# Design review: an antibody Fv against an archaeal DUF504 domain-containing protein

Target, an archaeal DUF504 domain-containing protein: MKNPKTARDTLLKIFWVMGSLSDVIIEILHRGAPGDVKRIRGEDIRRVGKHWLETYSSSDIPYHRVLRIYYKGKLVFSRLKDDIVVDINELLRKDSEDP

Starting Fv: VH: EVQLVESGGGLVQPGGSLRLSCAASGFDFIISYMNWVRQAPGKGLEWVGEISPKLDGGTTHYAESVKGRFTISRDDSKNSLYLQMNSLKTEDTAVYYCARPGSIITYIGGKIIYIFPWGQGTTVTVSS VL: DIVMTQTPLSLSVTPGQPASISCKSSQSLLLDDGRIYFNWVLQKPGQSPQRLIYEASKRDSGVPDRFSGSGSGTDFTLKISRVEAEDVGVYYCMQILELWTFGQGTKLEIK

In silico complex, binder last:
């Protein structure tokens, strides 16, 4: 298992390799939602900024509030150490080699 | 099983201090926004304050009636929430509950079940 | 702060008859995620509060279907189609969109 990466680096890597975040789901900490978590579709991300995610539909999201990132349904980033995370680099290599 | 268990209540004179505890189990405490709520005898429910997850900065917010006198803290290693109450007044007499804003998600038979636990409460009496 | 205004503050109902409780919030509790950050809570005599309805209209597990909630903006209603003796207690509306606030409570009694 590779060392953990930041949420920002994970999203930038996906965007750089695939050209979009359309296959991404982001879970953020959100007071009052079920499990205190809100899900954001990658299509709602306008820009992966320096300090926050810019969205089309709501306020900007600071990276420290990003709890989990899923790529094509697989967990590729988590701030919780008990989560089992799949190596994003392996998934992106397979997608770029085996279209 | 999901549980919230408050403790540390008691009788105290005006101007005194008490520290309340809330032991949590059965859910992801580390990502939870935890709250204190109180109920004075014969009165309605009153929100006291909130602490956010440390992952979201661990910031605290308080009702005006307690701001500057009460301090909320958490210990994620012990799944515990605390309320330090200083400069207590007779109007602080109440049953104190810990709670969280969002439903706890659990799975029964492969289905998502939402539950919203309240503790039993702990009684604080401030009188001379 | 979001103010929650609850009416009536007291309600006396003959068993088997309907009851209705209203709650108004000072701002919309519907967020852009499609969720409504509004709950109904019941406190039976001598007990801790328990949630009945979440997201304005969804019943918690174990809550009888005679309880129903409605509303999506600032005006919310809890209805009990046929009041039973076990329904006595104080009903609170509450918002969890921002730092919590509660309505004043409605005491439901059987006459």
């Amino acid at each position: 298992m590779k060392n953990p990466k930041t949420a920002r680096d994970t999203l930038l890597k996906i965007f750089w390799v695939m050209g979009s975040l359309s296959d991404v789901i982001i879970e953020i900490l959100h007071r009052g939602a079920p499990g205190d978590v809100k899900r954001i579709r990658g299509e709602d991300i306008r820009r992966v900024g320096k300090h926050w995610l810019e969205t089309y539909s709501s306020s900007d999201i600071p990276y420290h509030r990003v709890l989990r990132i899923y790529y094509k349904g697989k967990l590729v980033f988590s701030r919780l150490k008990d989560d089992i995370v799949v190596d994003i680099n392996e998934l992106l290599r397979k997608d770029s080699e085996d279209p | 099983e999901v549980q919230l268990v408050e403790s540390g209540g008691g009788l105290v004179q005006p101007g005194g201090s008490l520290r309340l505890s809330c032991a949590a189990s059965g859910f992801d405490f580390i990502i939870s926004y935890m709250n204190w709520v109180r109920q004075a005898p014969g009165k309605g429910l009153e929100w006291v304050g909130e602490i956010s997850p440390k992952l979201d900065g661990g910031t605290t917010h308080y009702a005006e009636s307690v701001k500057g006198r009460f301090t909320i803290s958490r210990d994620d290693s012990k799944n515990s929430l605390y309320l330090q109450m200083n400069s207590l007044k007779t109007e602080d007499t109440a049953v104190y509950y810990c709670a969280r804003p969002g439903s706890i998600i659990t799975y029964i038979g492969g289905k998502i079940i939402y539950i919203f636990p309240w503790g039993q409460g702990t009684t604080v009496t401030v009188s001379s | 702060d979001i103010v929650m205004t609850q009416t009536p503050l007291s309600l006396s109902v003959t068993p088997g008859q309907p009851a209705s409780i209203s709650c108004k919030s000072s701002q919309s509790l519907l967020l852009d995620d499609g969720r409504i950050y509004f709950n109904w809570v019941l406190q039976k005599p001598g007990q801790s509060p328990q949630r009945l309805i979440y997201e304005a209209s969804k019943r918690d597990s174990g809550v009888p279907d005679r309880f129903s909630g409605s509303g999506s903006g600032t005006d919310f209603t809890l209805k009990i189609s046929r009041v039973e003796a076990e329904d006595v207690g104080v009903y609170y509306c509450m918002q969890i969109l921002e730092l919590w606030t509660f309505g004043q409570g409605t005491k439901l009694e059987i006459k």

The site centres on the target loop from H30 to D36, flanked by strand residues L29 and K38. Heavy-chain CDR3 and light-chain CDR1 meet this loop, while heavy-chain E50 pairs with target R31. Heavy-chain CDR1 and CDR2 also reach target H64 and R65 on a helix, along with L67, R79 and L80.

Numbering is sequential along each chain. All structures and binding effects described here are computed, not measured. Each round mutates the best design so far, called the reference, and is judged against it.

Round 1. Heavy-chain P101A replaces a CDR3 proline that rests against target R31 and G32. With this mutation, the binder is predicted to bind much more tightly, and it becomes the reference. The alanine only grazes the loop, but its neighbours gain hydrogen bonds: heavy-chain R100 to the backbone of target G35, and the heavy-chain G102 backbone to target D36. A small, less constrained residue probably lets CDR3 settle against the loop.

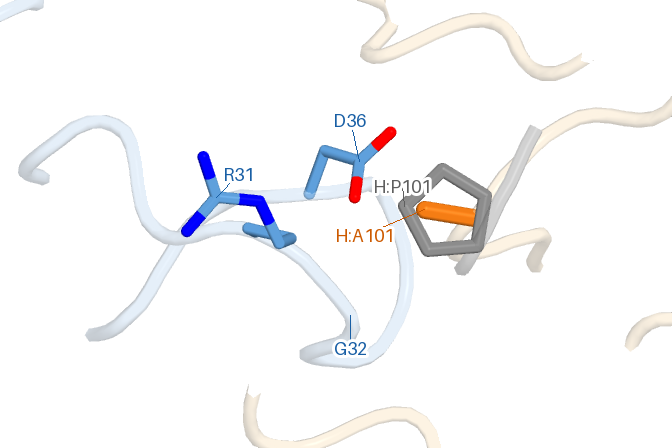
Heavy-chain P101A, with the old side chain in gray, the new one in orange, and target R31, G32 and D36 in blue. Here and below, any dashes link polar atoms that lie close in one sampled model; the text follows the consensus of the predictions, so the two can differ.

Round 2. Heavy-chain Y33Q, R100Q and I104Y come together with light-chain R35M. Heavy-chain Y33 contacts target L29, H30, R31 and D36, and heavy-chain R100 engages target G35 and D36. Heavy-chain I104 has no consistent partner, while light-chain R35 lies against target P34. In the presence of these mutations, predicted binding is greatly diminished, and the reference stays. The complex cannot be modelled with confidence, and no single mutation can be blamed.

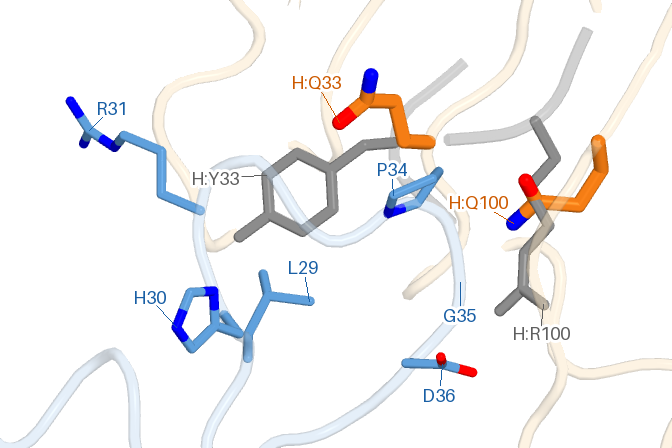
Heavy-chain Y33Q and R100Q, with target L29 to R31 and P34 to D36.

Round 3. Heavy-chain R100G removes the side chain that forms a salt bridge with target D36 and a hydrogen bond to the target G35 backbone. The result is predicted to be a far poorer binder and is dropped. Glycine makes no lasting contact, and the interface shifts: heavy-chain D28 gains a salt bridge with target R68, while heavy-chain L55 loses its hydrogen bond to target R79. The arginine probably helps fix the binder's position.

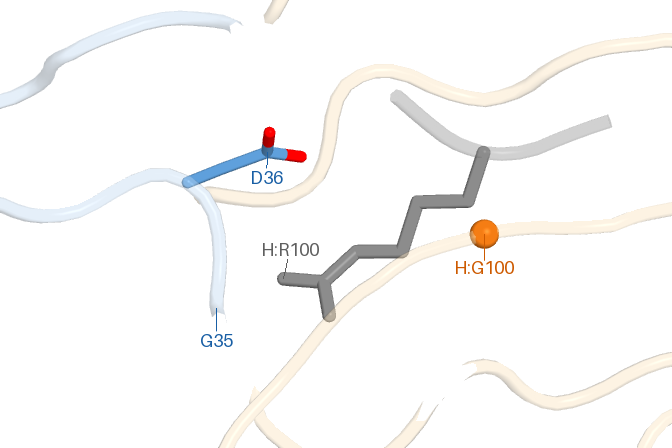
Heavy-chain R100G, with target G35 and D36.

Round 4. Light-chain D33W changes a CDR1 aspartate lying against target K38. Introducing it lowers predicted affinity, so the aspartate stays. Tryptophan reaches target K38, I40 and S57, but packing is lost elsewhere at target H30, R31 and P34. Its bulk may displace the central loop, and it also removes a negative charge beside a lysine.

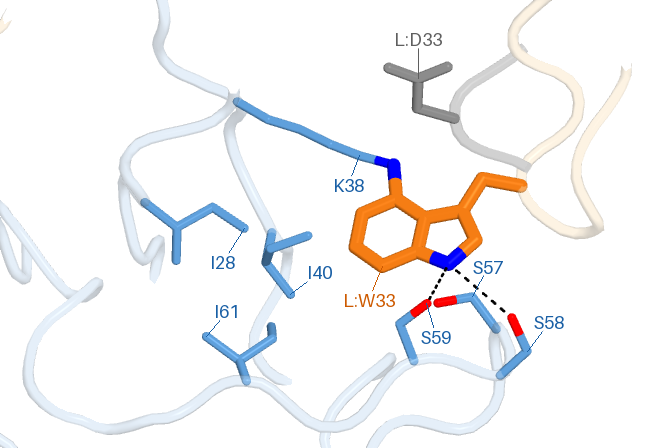
Light-chain D33W, with target K38, I40, S57 and their neighbours.

Round 5. Heavy-chain A101F puts an aromatic ring where alanine brushes target R31, G32 and D36. With it, the binder is predicted to bind much less tightly, and alanine is kept. The ring presses on target R31 and G32, while heavy-chain Y33 loses its backbone hydrogen bond to target D36 and heavy-chain I31 leaves target L29 and L80. The space seems too tight for a large residue.

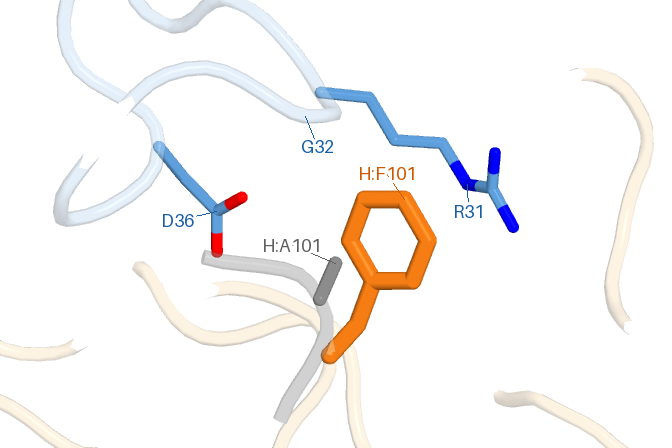
Heavy-chain A101F, with target R31, G32 and D36.

Round 6. Heavy-chain G57F adds a side chain at a CDR2 position with no stable target contact. In its presence, predicted binding is enhanced, and this design becomes the reference. The phenylalanine sits against target H64, and heavy-chain D56 gains packing with target R65, although light-chain Y37 loses packing with target H30. The ring probably helps by covering more of the histidine's surface.

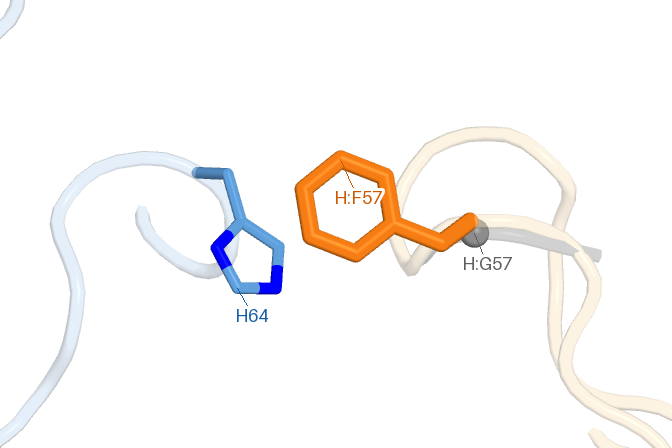
Heavy-chain G57F, with target H64.

Round 7. Heavy-chain A101P and Y114E are combined with light-chain D32S and R35N. The alanine skims target R31, G32 and D36, the tyrosine and arginine both contact target P34, and the aspartate touches target S58. The combination is predicted to be a far poorer binder and is set aside. Light-chain S32 hydrogen-bonds to the target S57 backbone, but heavy-chain E114 and light-chain N35 lose hold of target P34. Heavy-chain P101 meets target G32, and heavy-chain R100 loses its hydrogen bond to target G35. A looser grip on the loop is a plausible cause, though the individual effects cannot be separated.

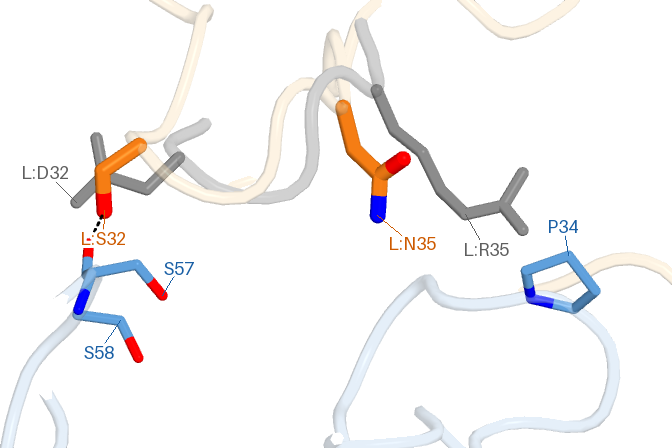
Light-chain D32S and R35N, with target P34, S57 and S58.

Round 8. Heavy-chain K54E joins light-chain L31D, D32S and E98Q. The lysine has no regular partner, the leucine grazes target H30, the aspartate touches target S58, and the glutamate only just reaches target R31. Introducing the set raises predicted affinity, and all four mutations enter the reference. Light-chain D31 now hydrogen-bonds to target H30, and light-chain S32 to target K38, while the other two positions gain no contacts. The new polar bonds may explain the improvement, but this round supports only the set as a whole.

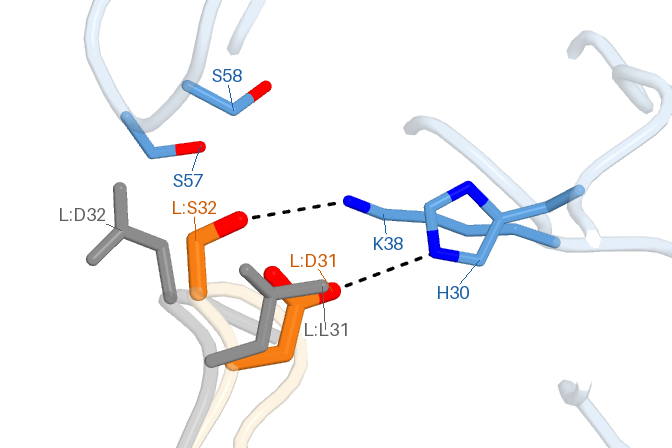
Light-chain D32S and L31D, with target H30, K38, S57 and S58.

Round 9. Heavy-chain R100L substitutes a hydrophobic residue for the arginine that holds target G35 and D36. With leucine, the binder is expected to bind less tightly, and the reference is unchanged. Leucine does not engage the target, and the other contacts persist. This suggests that the arginine's charge and hydrogen bonding matter in themselves.

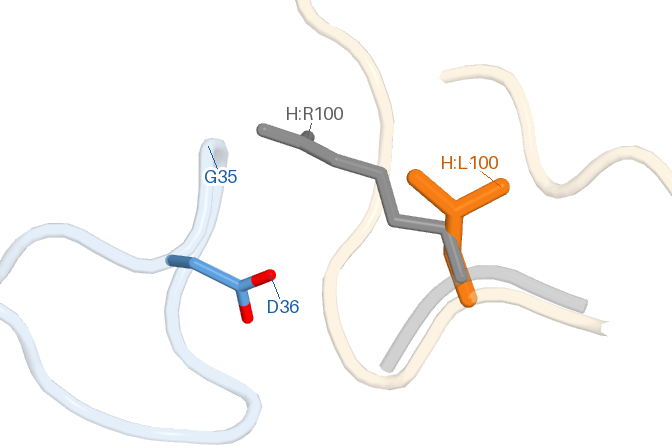
Heavy-chain R100L, with target G35 and D36.

Round 10. Heavy-chain Y33G strips the ring from a CDR1 residue that lies against target L29, R31 and D36 and bonds to that aspartate through its backbone. In the presence of glycine, computed binding is sharply diminished, so tyrosine stays. No reliable arrangement of the complex emerges. Lost packing and a more flexible backbone are both possible causes.

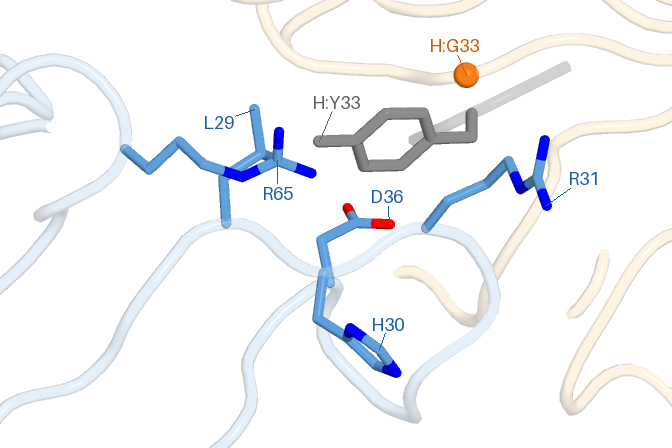
Heavy-chain Y33G, with target L29, H30, R31, D36 and R65.

Round 11. Heavy-chain Y33I replaces the same tyrosine, amid target L29, R31 and D36, with a branched aliphatic residue. The variant is predicted to be a much poorer binder and is not kept. Isoleucine retains these partners and the backbone hydrogen bond, but nearby packing rearranges: heavy-chain I31, E50 and L55 no longer rest on target L29, R31 and R79, respectively. Tyrosine's size and flat shape probably support the surrounding interface.

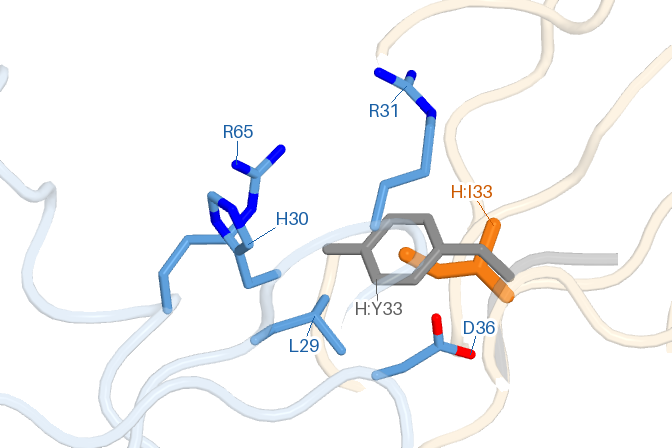
Heavy-chain Y33I, with target L29, H30, R31, D36 and R65.

Round 12. Heavy-chain A101P, now alone, restores proline where alanine lightly touches target R31, G32 and D36. Introducing it lowers modelled affinity, and alanine remains. Proline packs more closely on these residues, and light-chain Y37 regains target H30, so the contacts do not explain the decline. The result does agree with the preference for a small residue in rounds 1 and 5.

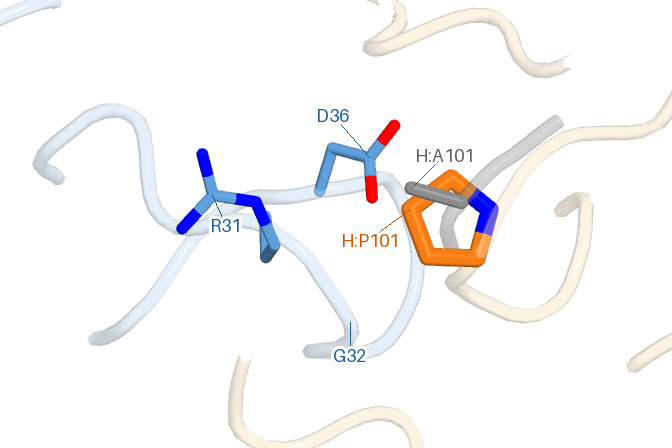
Heavy-chain A101P, with target R31, G32 and D36.

Round 13. Heavy-chain L55F enlarges a CDR2 leucine that touches target R79 and hydrogen-bonds to it through the binder backbone. With phenylalanine, the binder is predicted to bind less tightly, so leucine is retained. The ring reaches target L67, R79 and L80, but the hydrogen bond disappears and heavy-chain I31 loses target L29. The extra bulk probably pushes the backbone out of place.

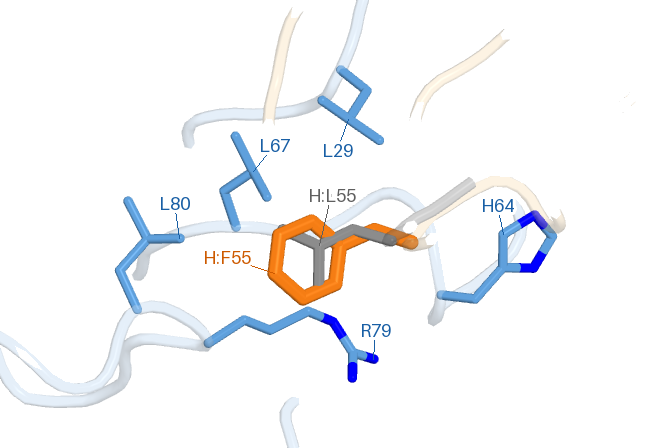
Heavy-chain L55F, with target L29, H64, L67, R79 and L80.

Round 14. Light-chain D31N neutralises the aspartate that hydrogen-bonds to target H30. In its presence, predicted binding is diminished, and the reference stands. Asparagine makes only glancing contact with the histidine. Since the two side chains are similar in size, the carboxylate is probably the better hydrogen-bond partner here.

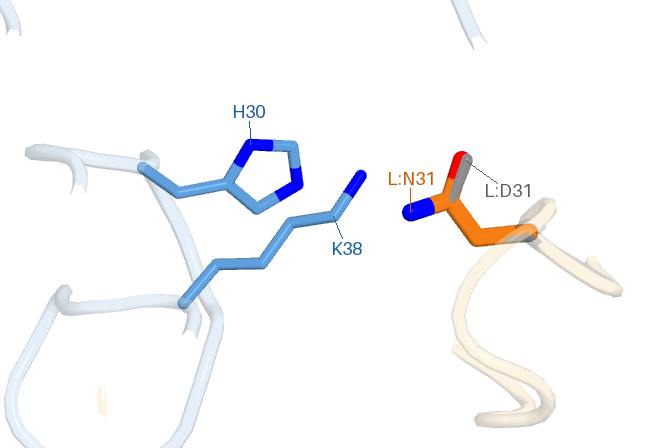
Light-chain D31N, with target H30 and K38.

Round 15. Heavy-chain Y114L changes a CDR3 tyrosine resting on target P34. The variant is predicted to be about on par with the reference and is not carried forward. Leucine keeps the contact, suggesting that a nonpolar surface is enough against this proline.

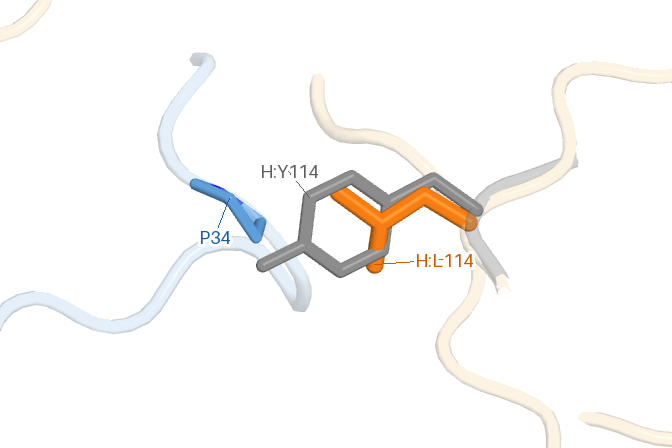
Heavy-chain Y114L, with target P34.

Round 16. Heavy-chain E54K reverses a round 8 mutation at a CDR2 position with no persistent target contact. Introducing it leaves predicted affinity about the same, and the reference keeps glutamate. Lysine finds no partner either, so the gain in round 8 probably comes from the light-chain mutations.

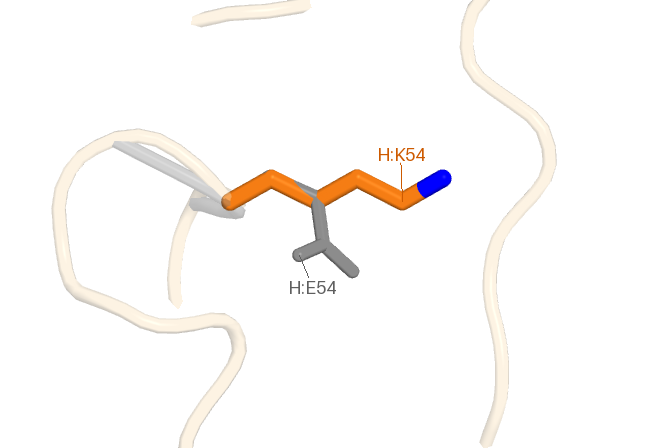
Heavy-chain E54K, with no target residue near enough to be drawn.

Round 17. Heavy-chain G102N adds a side chain to the CDR3 glycine whose backbone hydrogen-bonds to target D36. With asparagine, the binder is predicted to bind far less tightly, and glycine stays. The asparagine contacts target G32 and A33 and bonds to the backbone of the former, but the bond to target D36 is gone. Glycine probably permits a close approach or backbone shape that asparagine disturbs.

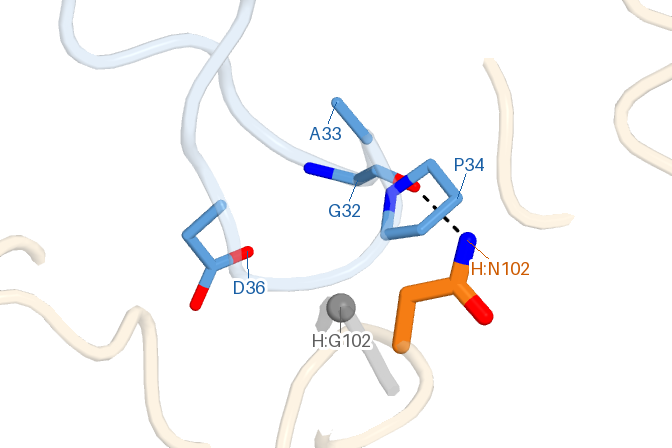
Heavy-chain G102N, with target G32, A33, P34 and D36.

The best design is the reference from round 8, carrying heavy-chain K54E, G57F and P101A with light-chain L31D, D32S and E98Q. It is predicted to bind far better than the starting Fv, and its interface is modelled with confidence.

Final Fv: VH: EVQLVESGGGLVQPGGSLRLSCAASGFDFIISYMNWVRQAPGKGLEWVGEISPELDFGTTHYAESVKGRFTISRDDSKNSLYLQMNSLKTEDTAVYYCARAGSIITYIGGKIIYIFPWGQGTTVTVSS VL: DIVMTQTPLSLSVTPGQPASISCKSSQSLLDSDGRIYFNWVLQKPGQSPQRLIYEASKRDSGVPDRFSGSGSGTDFTLKISRVEAEDVGVYYCMQILQLWTFGQGTKLEIK

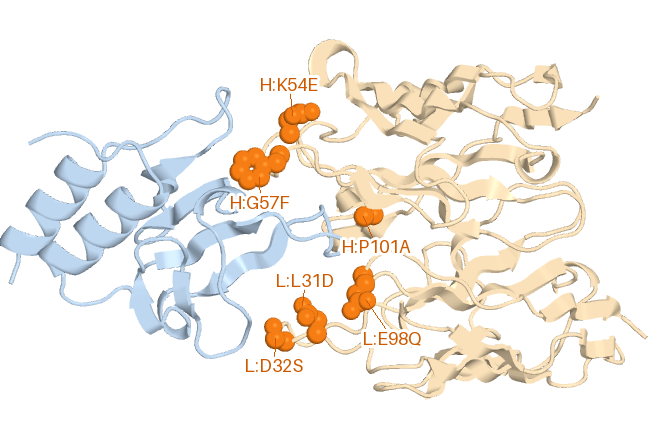
The whole final complex, with the target in pale blue, the binder in pale orange, and side chains that differ from the start as orange spheres.

The predictions favor a binder that fits closely around the target's H30 to D36 loop. On the heavy chain, that means tyrosine at 33 against target L29, R31 and D36, arginine at 100 for target G35 and D36, and a compact alanine and glycine at 101 and 102. Heavy-chain I31, E50 and D56 supply hydrophobic packing and salt bridges in the model, though their importance is untested.

Around this core, the predictions favor phenylalanine at heavy-chain 57 against target H64, leucine at heavy-chain 55 beside target R79, and aspartate at light-chain 31 for target H30. Light-chain S32 bonds to target K38, but its own contribution is unknown. Heavy-chain 114 accepts tyrosine or leucine, and heavy-chain 54 accepts either charge.

They disfavor replacing heavy-chain Y33 or R100, and adding bulk at heavy-chain 55, 101 or 102 or at light-chain 33. At those positions, larger side chains gain local contacts yet lower predicted affinity, usually while disturbing existing packing or backbone hydrogen bonds.